User: The target is a peptidase S1 domain-containing protein from Drosophila ananassae.

Target sequence: MTKGTVINERFLLTKAQDMSDDPNAIEVTMVDSTGSYEFLVDMVLKHPEYQAGYENDIALLRLSSPLPSTVKPICLIINPEYKKKMADLKYSFIINENNNALRKEVGRLTSDQCATRIGKPIDQNQFCVTIPLGTKYGSPGDVIGLDLNDAGKHMFVITGFASYSSNGITIVTDVVKHTEWIAESSRKY

Starting minibinder: MSRRPRPLPPAALIRPRGGSYRMRREVRTARDADGREREVLVAVVTDDDTGEEINFILAVLDD

In silico complex, binder last:
Amino acid sequence: MTKGTVINERFLLTKAQDMSDDPNAIEVTMVDSTGSYEFLVDMVLKHPEYQAGYENDIALLRLSSPLPSTVKPICLIINPEYKKKMADLKYSFIINENNNALRKEVGRLTSDQCATRIGKPIDQNQFCVTIPLGTKYGSPGDVIGLDLNDAGKHMFVITGFASYSSNGITIVTDVVKHTEWIAESSRKY
Amino acid sequence: MSRRPRPLPPAALIRPRGGSYRMRREVRTARDADGREREVLVAVVTDDDTGEEINFILAVLDD
């Protein structure tokens, strides 16, 4: 089982690995402070360059019915200027979608540092972050993102989601490198 | 004692159909970005087949 992130009223963003290609084999439960609600999936869209276990480990699930308007989706970075700024950051944050309540700064390692720490290369569409041992942050599907102030407007922006952890290092699927695919796919379908 | 939770956006649990899981809600202490301890409402989901846990922070409990 894994976490999914709401990107609009019909689509969840999640990992491709171990995801069934049959939408009828998937259960979605939305969980909030008041309860839990079941939704059906009618489409599974894995990244077209997904390779099992490594490359482009990202997928979209389309819900059979739209989410209530009270569910607020997470923001994506599409603007090329901000995408370039994101690629140069040395830090990322585990944040919840409700801004600043439980934000934890995490150290972002270079690809070579990641590979050294886990004993194998990571995919070019991944990065890794340092998370202290024994913490509950960085679990599979946890959102990693930034709180941006764009023209006086506060936004939570997803930059990645956790894939797996090993000894204080969490491997993260890079969402910023996939935002064009996400936007095109969620618009088309 | 009455606390006024500040709800967080819903999170999605995605799992294979026909699997078994347990969900419980509990209050935990968590640190925010400033290092301050906060009380939070957490949903703890356990896969009954693998024992894997996933945690959802559902709300911050403010007074």

Advisor: Every structure and outcome here comes from computational prediction, with no assay behind it.

User: The first mutant is L41I with E52R. Binder Leu41 rests on target Ser33, and Glu52 grazes target Met1 and Pro140. What happens?

Advisor: The pair is predicted to be neutral, so the starting sequence remains the working design. Ile41 only brushes Ser33 and Arg52 finds no stable partner, suggesting that the old contacts matter little.

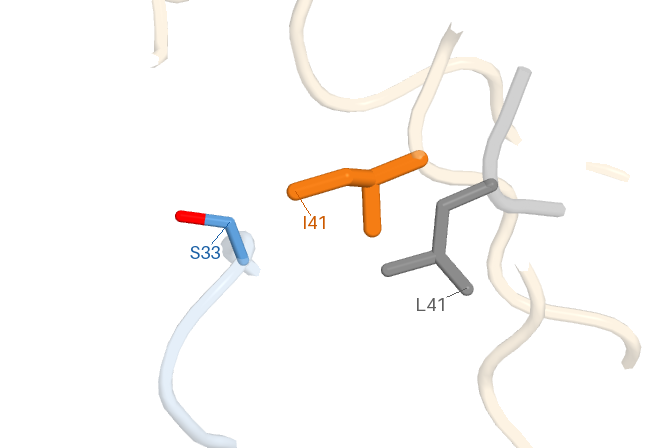
L41I beside target Ser33, with the old side chain gray, the new one orange and the target blue. Throughout, dashed lines are the polar contacts of just the one model drawn; the discussion ignores those that don't recur across predictions.

User: What about L13Y with T46A? Binder Leu13 lies against target Met1 and Thr29, pairing backbones with the latter, while Thr46 skims Met1.

Advisor: This mutant ranks lower. Tyr13 keeps leucine's contacts, but Ala46 loses touch, and packing elsewhere on target Met1, Met30 and Asp32 is lost. The larger ring may unsettle the paired strand.

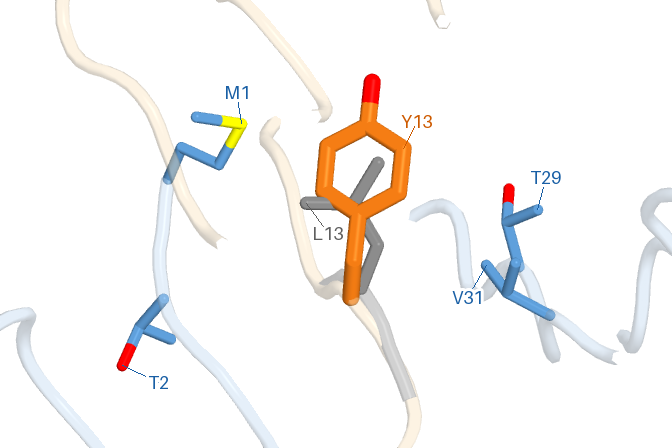
L13Y with target Met1, Thr29 and Val31.

User: And R17L with E53M? Binder Arg17 hydrogen-bonds to the backbones of target Asn24 and Ala25, and Glu53 forms a salt bridge with target Lys136.

Advisor: The ranking hardly moves. Leu17 keeps the Ala25 bond, while the Asn24 bond and the salt bridge disappear, apparently at little cost.

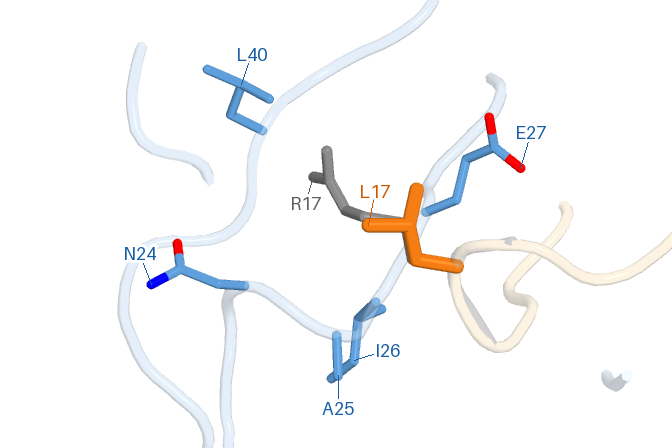
R17L near target Asn24, Ala25 and Glu27.

User: Next is I14Y with E52L. Binder Ile14 nestles among target Thr2, Gly4, Leu12, Thr14, Met19 and Leu61, whereas Glu52 is peripheral.

Advisor: The modelled interface deteriorates sharply, and the binder cannot be placed reliably. Other substitutions at 52 are tolerated, so the likely cause is a tyrosine too large for this mostly hydrophobic pocket.

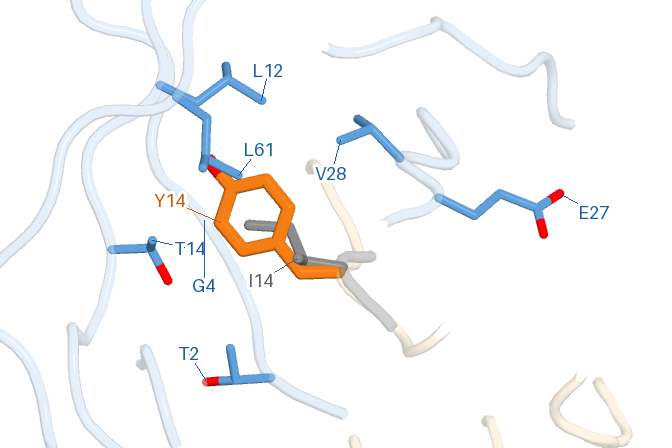
I14Y among target Gly4, Leu12, Thr14 and Leu61.

User: How do L41Q and E52A fare, back at the binder positions facing target Ser33 and Met1?

Advisor: They are predicted to be neutral. Gln41 and Ala52 touch those partners only faintly, and both positions again look permissive.

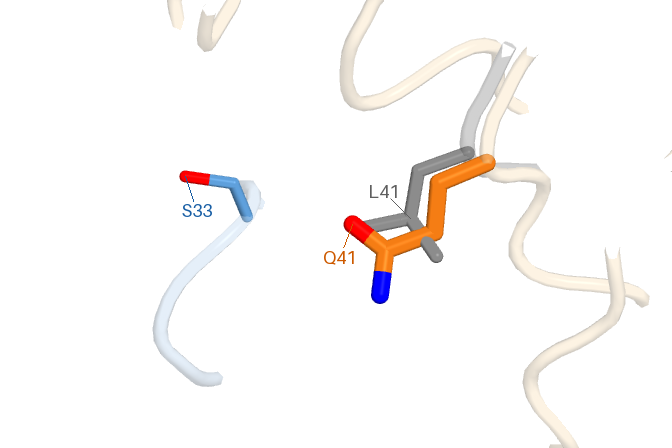
L41Q beside target Ser33.

User: What of R17I with A33S? Binder Arg17 also leans on target Ala25 and Glu27, and Ala33 on target Arg103.

Advisor: The modelled interface is about as good as before. Ile17 retains that packing, Ser33 loosens from Arg103, and binder Gly18 gains a hydrogen bond to Glu27. Position 17 seems not to need a charge.

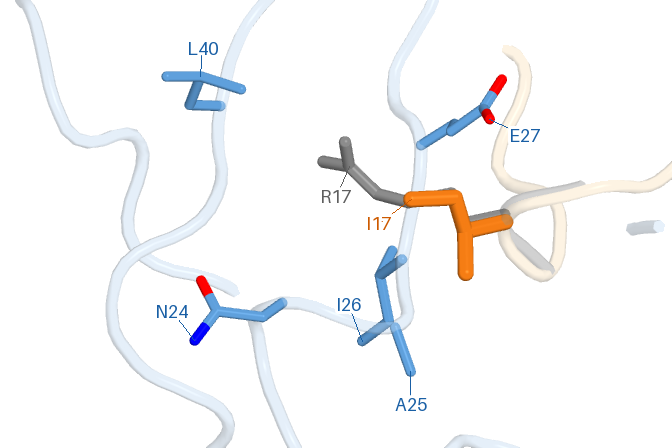
R17I near target Asn24, Ala25 and Glu27.

User: Consider L13W with F56I. Binder Leu13 contacts target Met1 and Thr29, and Phe56 lies against target Lys3.

Advisor: This is predicted to be strongly deleterious. Trp13 keeps the same partners, but Ile56 loses Lys3 and binder Ile14 slips off target Gly4. Added bulk at 13, the missing ring at 56, or both could be responsible.

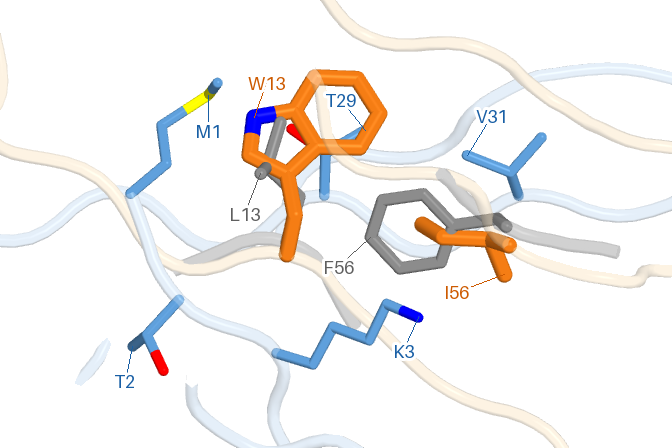
L13W and F56I with target Met1, Lys3 and Thr29.

User: And D47N with I57V? Binder Asp47 touches target Met1, and Ile57 touches target Leu102.

Advisor: The mutant ranks about level, so the working design is still the original. Asn47 and Val57 preserve those contacts, and Val57 adds packing and a backbone hydrogen bond with target Asn96, to no evident benefit.

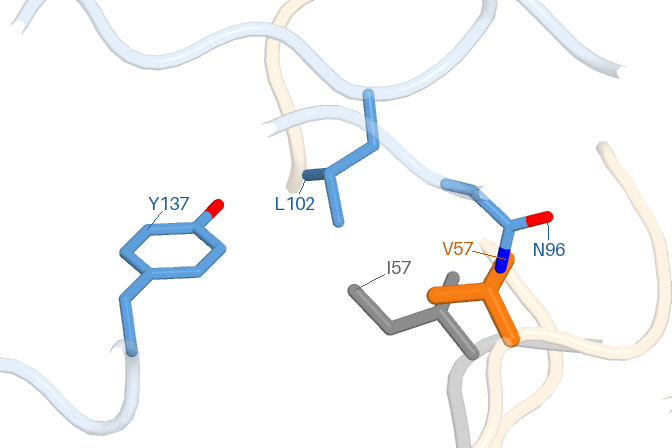
I57V with target Asn96, Leu102 and Tyr137.

User: What do P9R and R31E do? Binder Pro9 just grazes target Lys72, as Arg31 does target Leu102.

Advisor: They are predicted to boost binding, and both enter the working design. Arg9 hydrogen-bonds to the Lys72 backbone, and binder Arg25 to that of target Ser33, while Glu31 stays marginal. Arginine offers reach and hydrogen-bond donors that proline lacks, which may help, though neither mutation is tested alone.

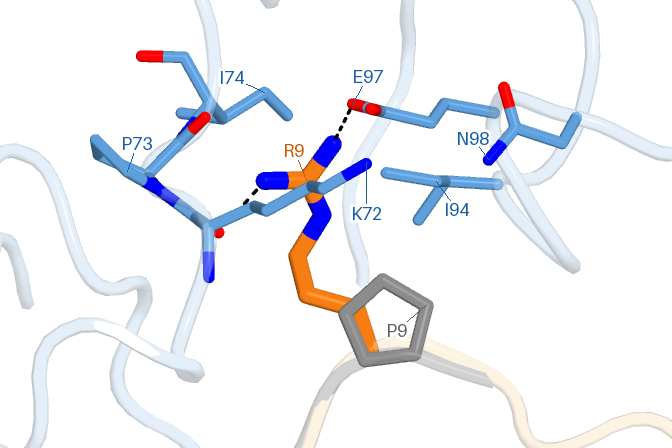
P9R near target Lys72, Pro73 and Glu97.

User: Now I14V with I54V. Binder Ile14 fills its pocket, and Ile54 spans target Met1, Thr2 and Lys3.

Advisor: This ranks lower than the working design. Val14 no longer reaches target Gly4, Leu12 or Thr14, and Val54 loses Thr2. Being one carbon shorter probably leaves gaps at either site or both.

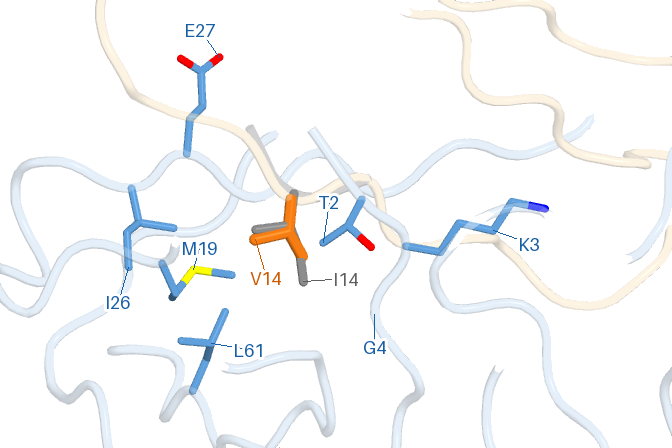
I14V among target Thr2, Gly4, Met19 and Leu61.

User: What about I54L with N55E? Next to binder Ile54 on that same stretch, Asn55 makes a backbone hydrogen bond with target Lys3.

Advisor: The modelled interface improves, and both mutations are kept. Leu54 covers the same three residues, while Glu55 retains the bond and adds a salt bridge to target Lys136. Charge pairing is a plausible reason, although leucine's shape may contribute.

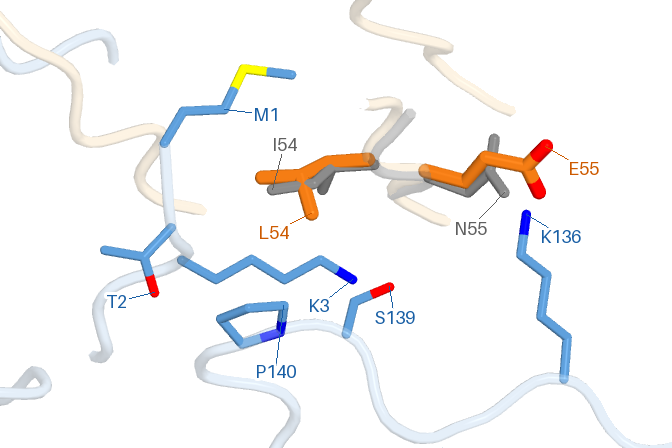
I54L and N55E with target Met1, Thr2, Lys3 and Lys136.

User: And L13M with L54K? Both binder leucines contact target Met1, with Leu13 also on target Thr29 and Leu54 on target Thr2 and Lys3.

Advisor: The pair is predicted to diminish binding. Met13 keeps its partners, but Lys54 holds only Met1, which loses contacts with binder Asp47 and Glu52. A positive charge may sit poorly beside Lys3.

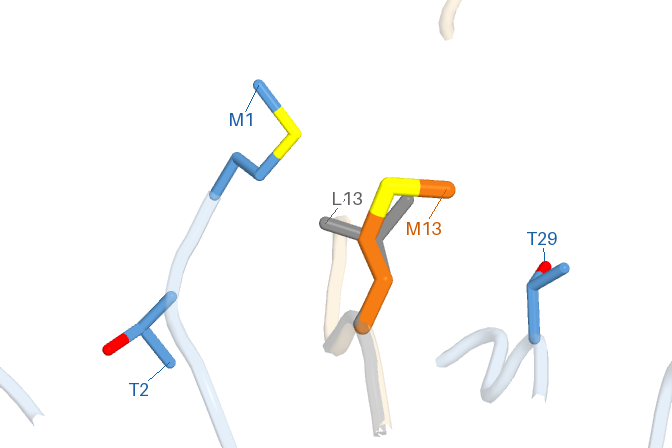
L13M with target Met1, Thr2 and Thr29.

User: Next come A12I and R15N. Binder Ala12 faces target Gly4, Leu12 and Met30, while Arg15 touches target Met1 and forms a salt bridge with target Glu27.

Advisor: These are predicted to be beneficial and join the working design. Ile12 additionally reaches target Val6, Asn15 replaces the salt bridge with a hydrogen bond, and binder Pro16 settles against target Met1 and Met19. Fuller hydrophobic packing may explain the gain.

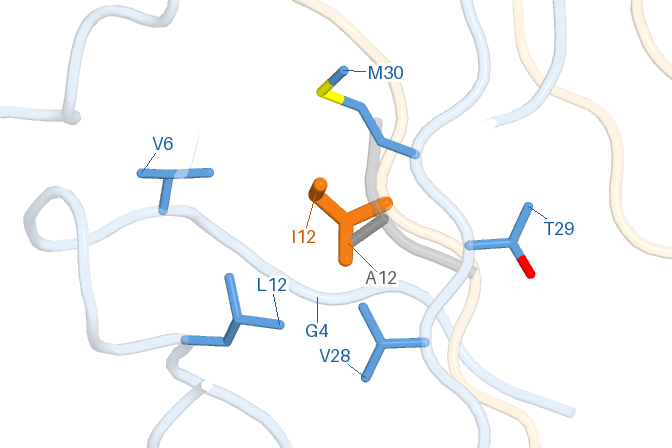
A12I among target Gly4, Val6, Leu12 and Met30.

User: How about L41I with L54E? Binder Leu41 sits on target Ser33, and Leu54 on the target's first three residues.

Advisor: The mutant ranks far lower. Ile41 leaves Ser33, and Glu54 moves over to target Pro140. Since L41I is tolerated in an earlier pair, the charge replacing leucine at 54 is the likelier cause.

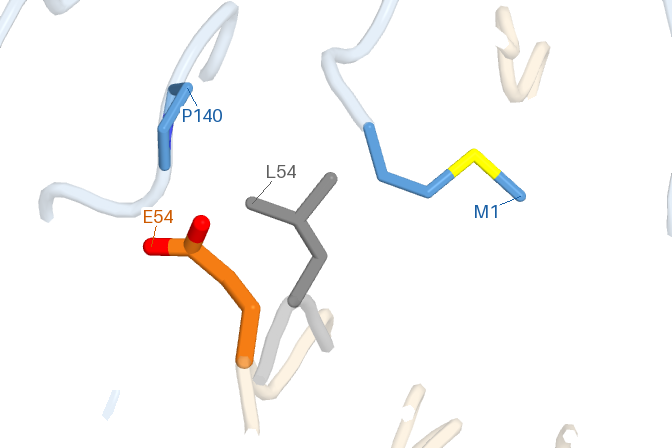
L54E near target Met1 and Pro140, with the old binder laid onto the new pose.

User: What happens with I12A and L54V? Binder Ile12 covers the patch that includes target Val6, and Leu54 covers target Met1 to Lys3.

Advisor: Predicted binding diminishes greatly. Ala12 loses Val6, and Val54 leaves its site to brush target Ser139 and Pro140. Both side chains may be too small, though their effects cannot be separated.

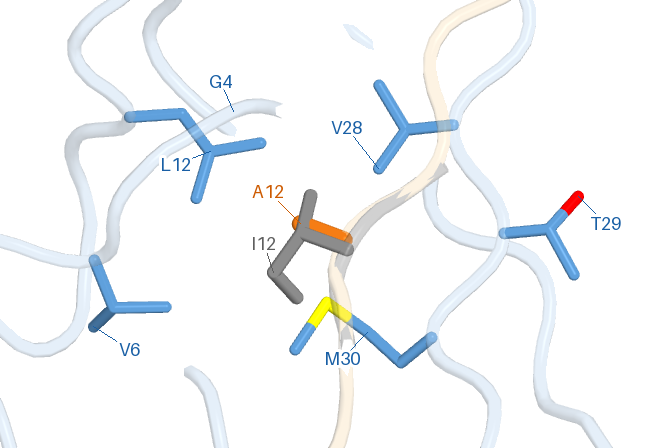
I12A among target Gly4, Val6, Leu12 and Met30.

User: And L13Y with P16Q? Binder Leu13 touches target Met1, while Pro16 rests on target Met1 and Met19 and pairs backbones with target Ser20.

Advisor: The modelled interface deteriorates. Tyr13 shifts onto target Thr29 and Val31, Gln16 gives up proline's contacts, and binder Ile12 and Ile14 lose some packing. Either the bulky ring or a more flexible loop could disturb the strand.

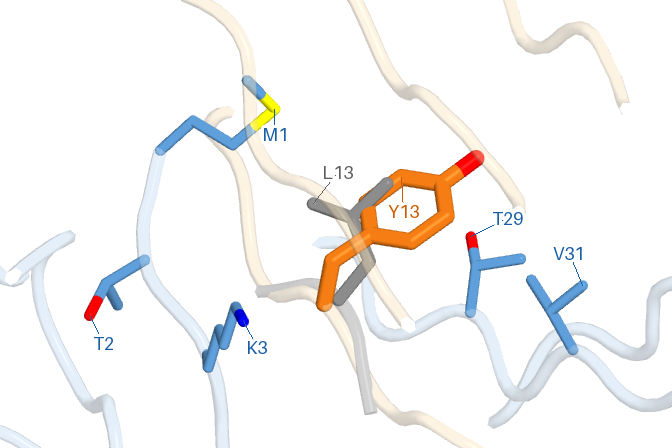
L13Y with target Met1, Thr29 and Val31.

User: Which design ranks highest overall?

Advisor: The working design carrying P9R, A12I, R15N, R31E, I54L and N55E ranks far above the start, with a confidently predicted interface.

Its sequence: MSRRPRPLRPAILINPRGGSYRMRREVRTAEDADGREREVLVAVVTDDDTGEELEFILAVLDD

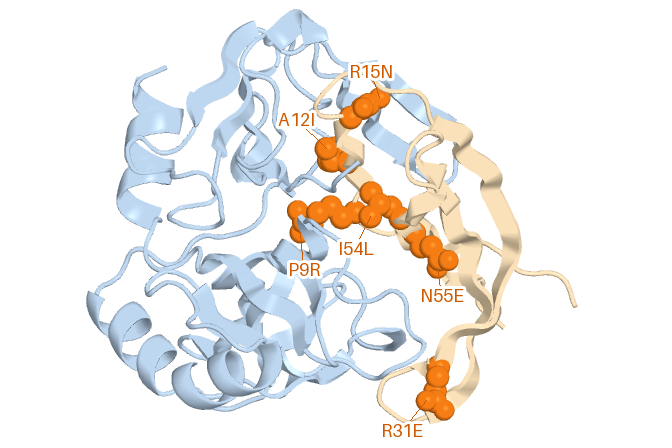
The final complex, with the target pale blue, the binder pale orange and the mutated side chains as orange spheres.

User: What does this target want from a binder?

Advisor: The predictions favor a binder strand, residues 11 to 15, that pairs with the target backbone on both sides and presents aliphatic side chains: isoleucine at 12, leucine at 13 and isoleucine at 14. They also favor binder Leu54 across target Met1 to Lys3. Around this core, binder Arg9, Asn15 and Glu55 appear to suit target Glu97, Glu27 and Lys136 respectively, although the Lys136 salt bridge is absent from the final model. Binder positions 17, 41 and 52 look tolerant.

The predictions disfavor aromatics or methionine at 13, tyrosine or valine at 14, a return to alanine at 12, valine or a charge at 54, and replacing Pro16 or Phe56. Because every mutation comes paired with another, each of these preferences remains an inference.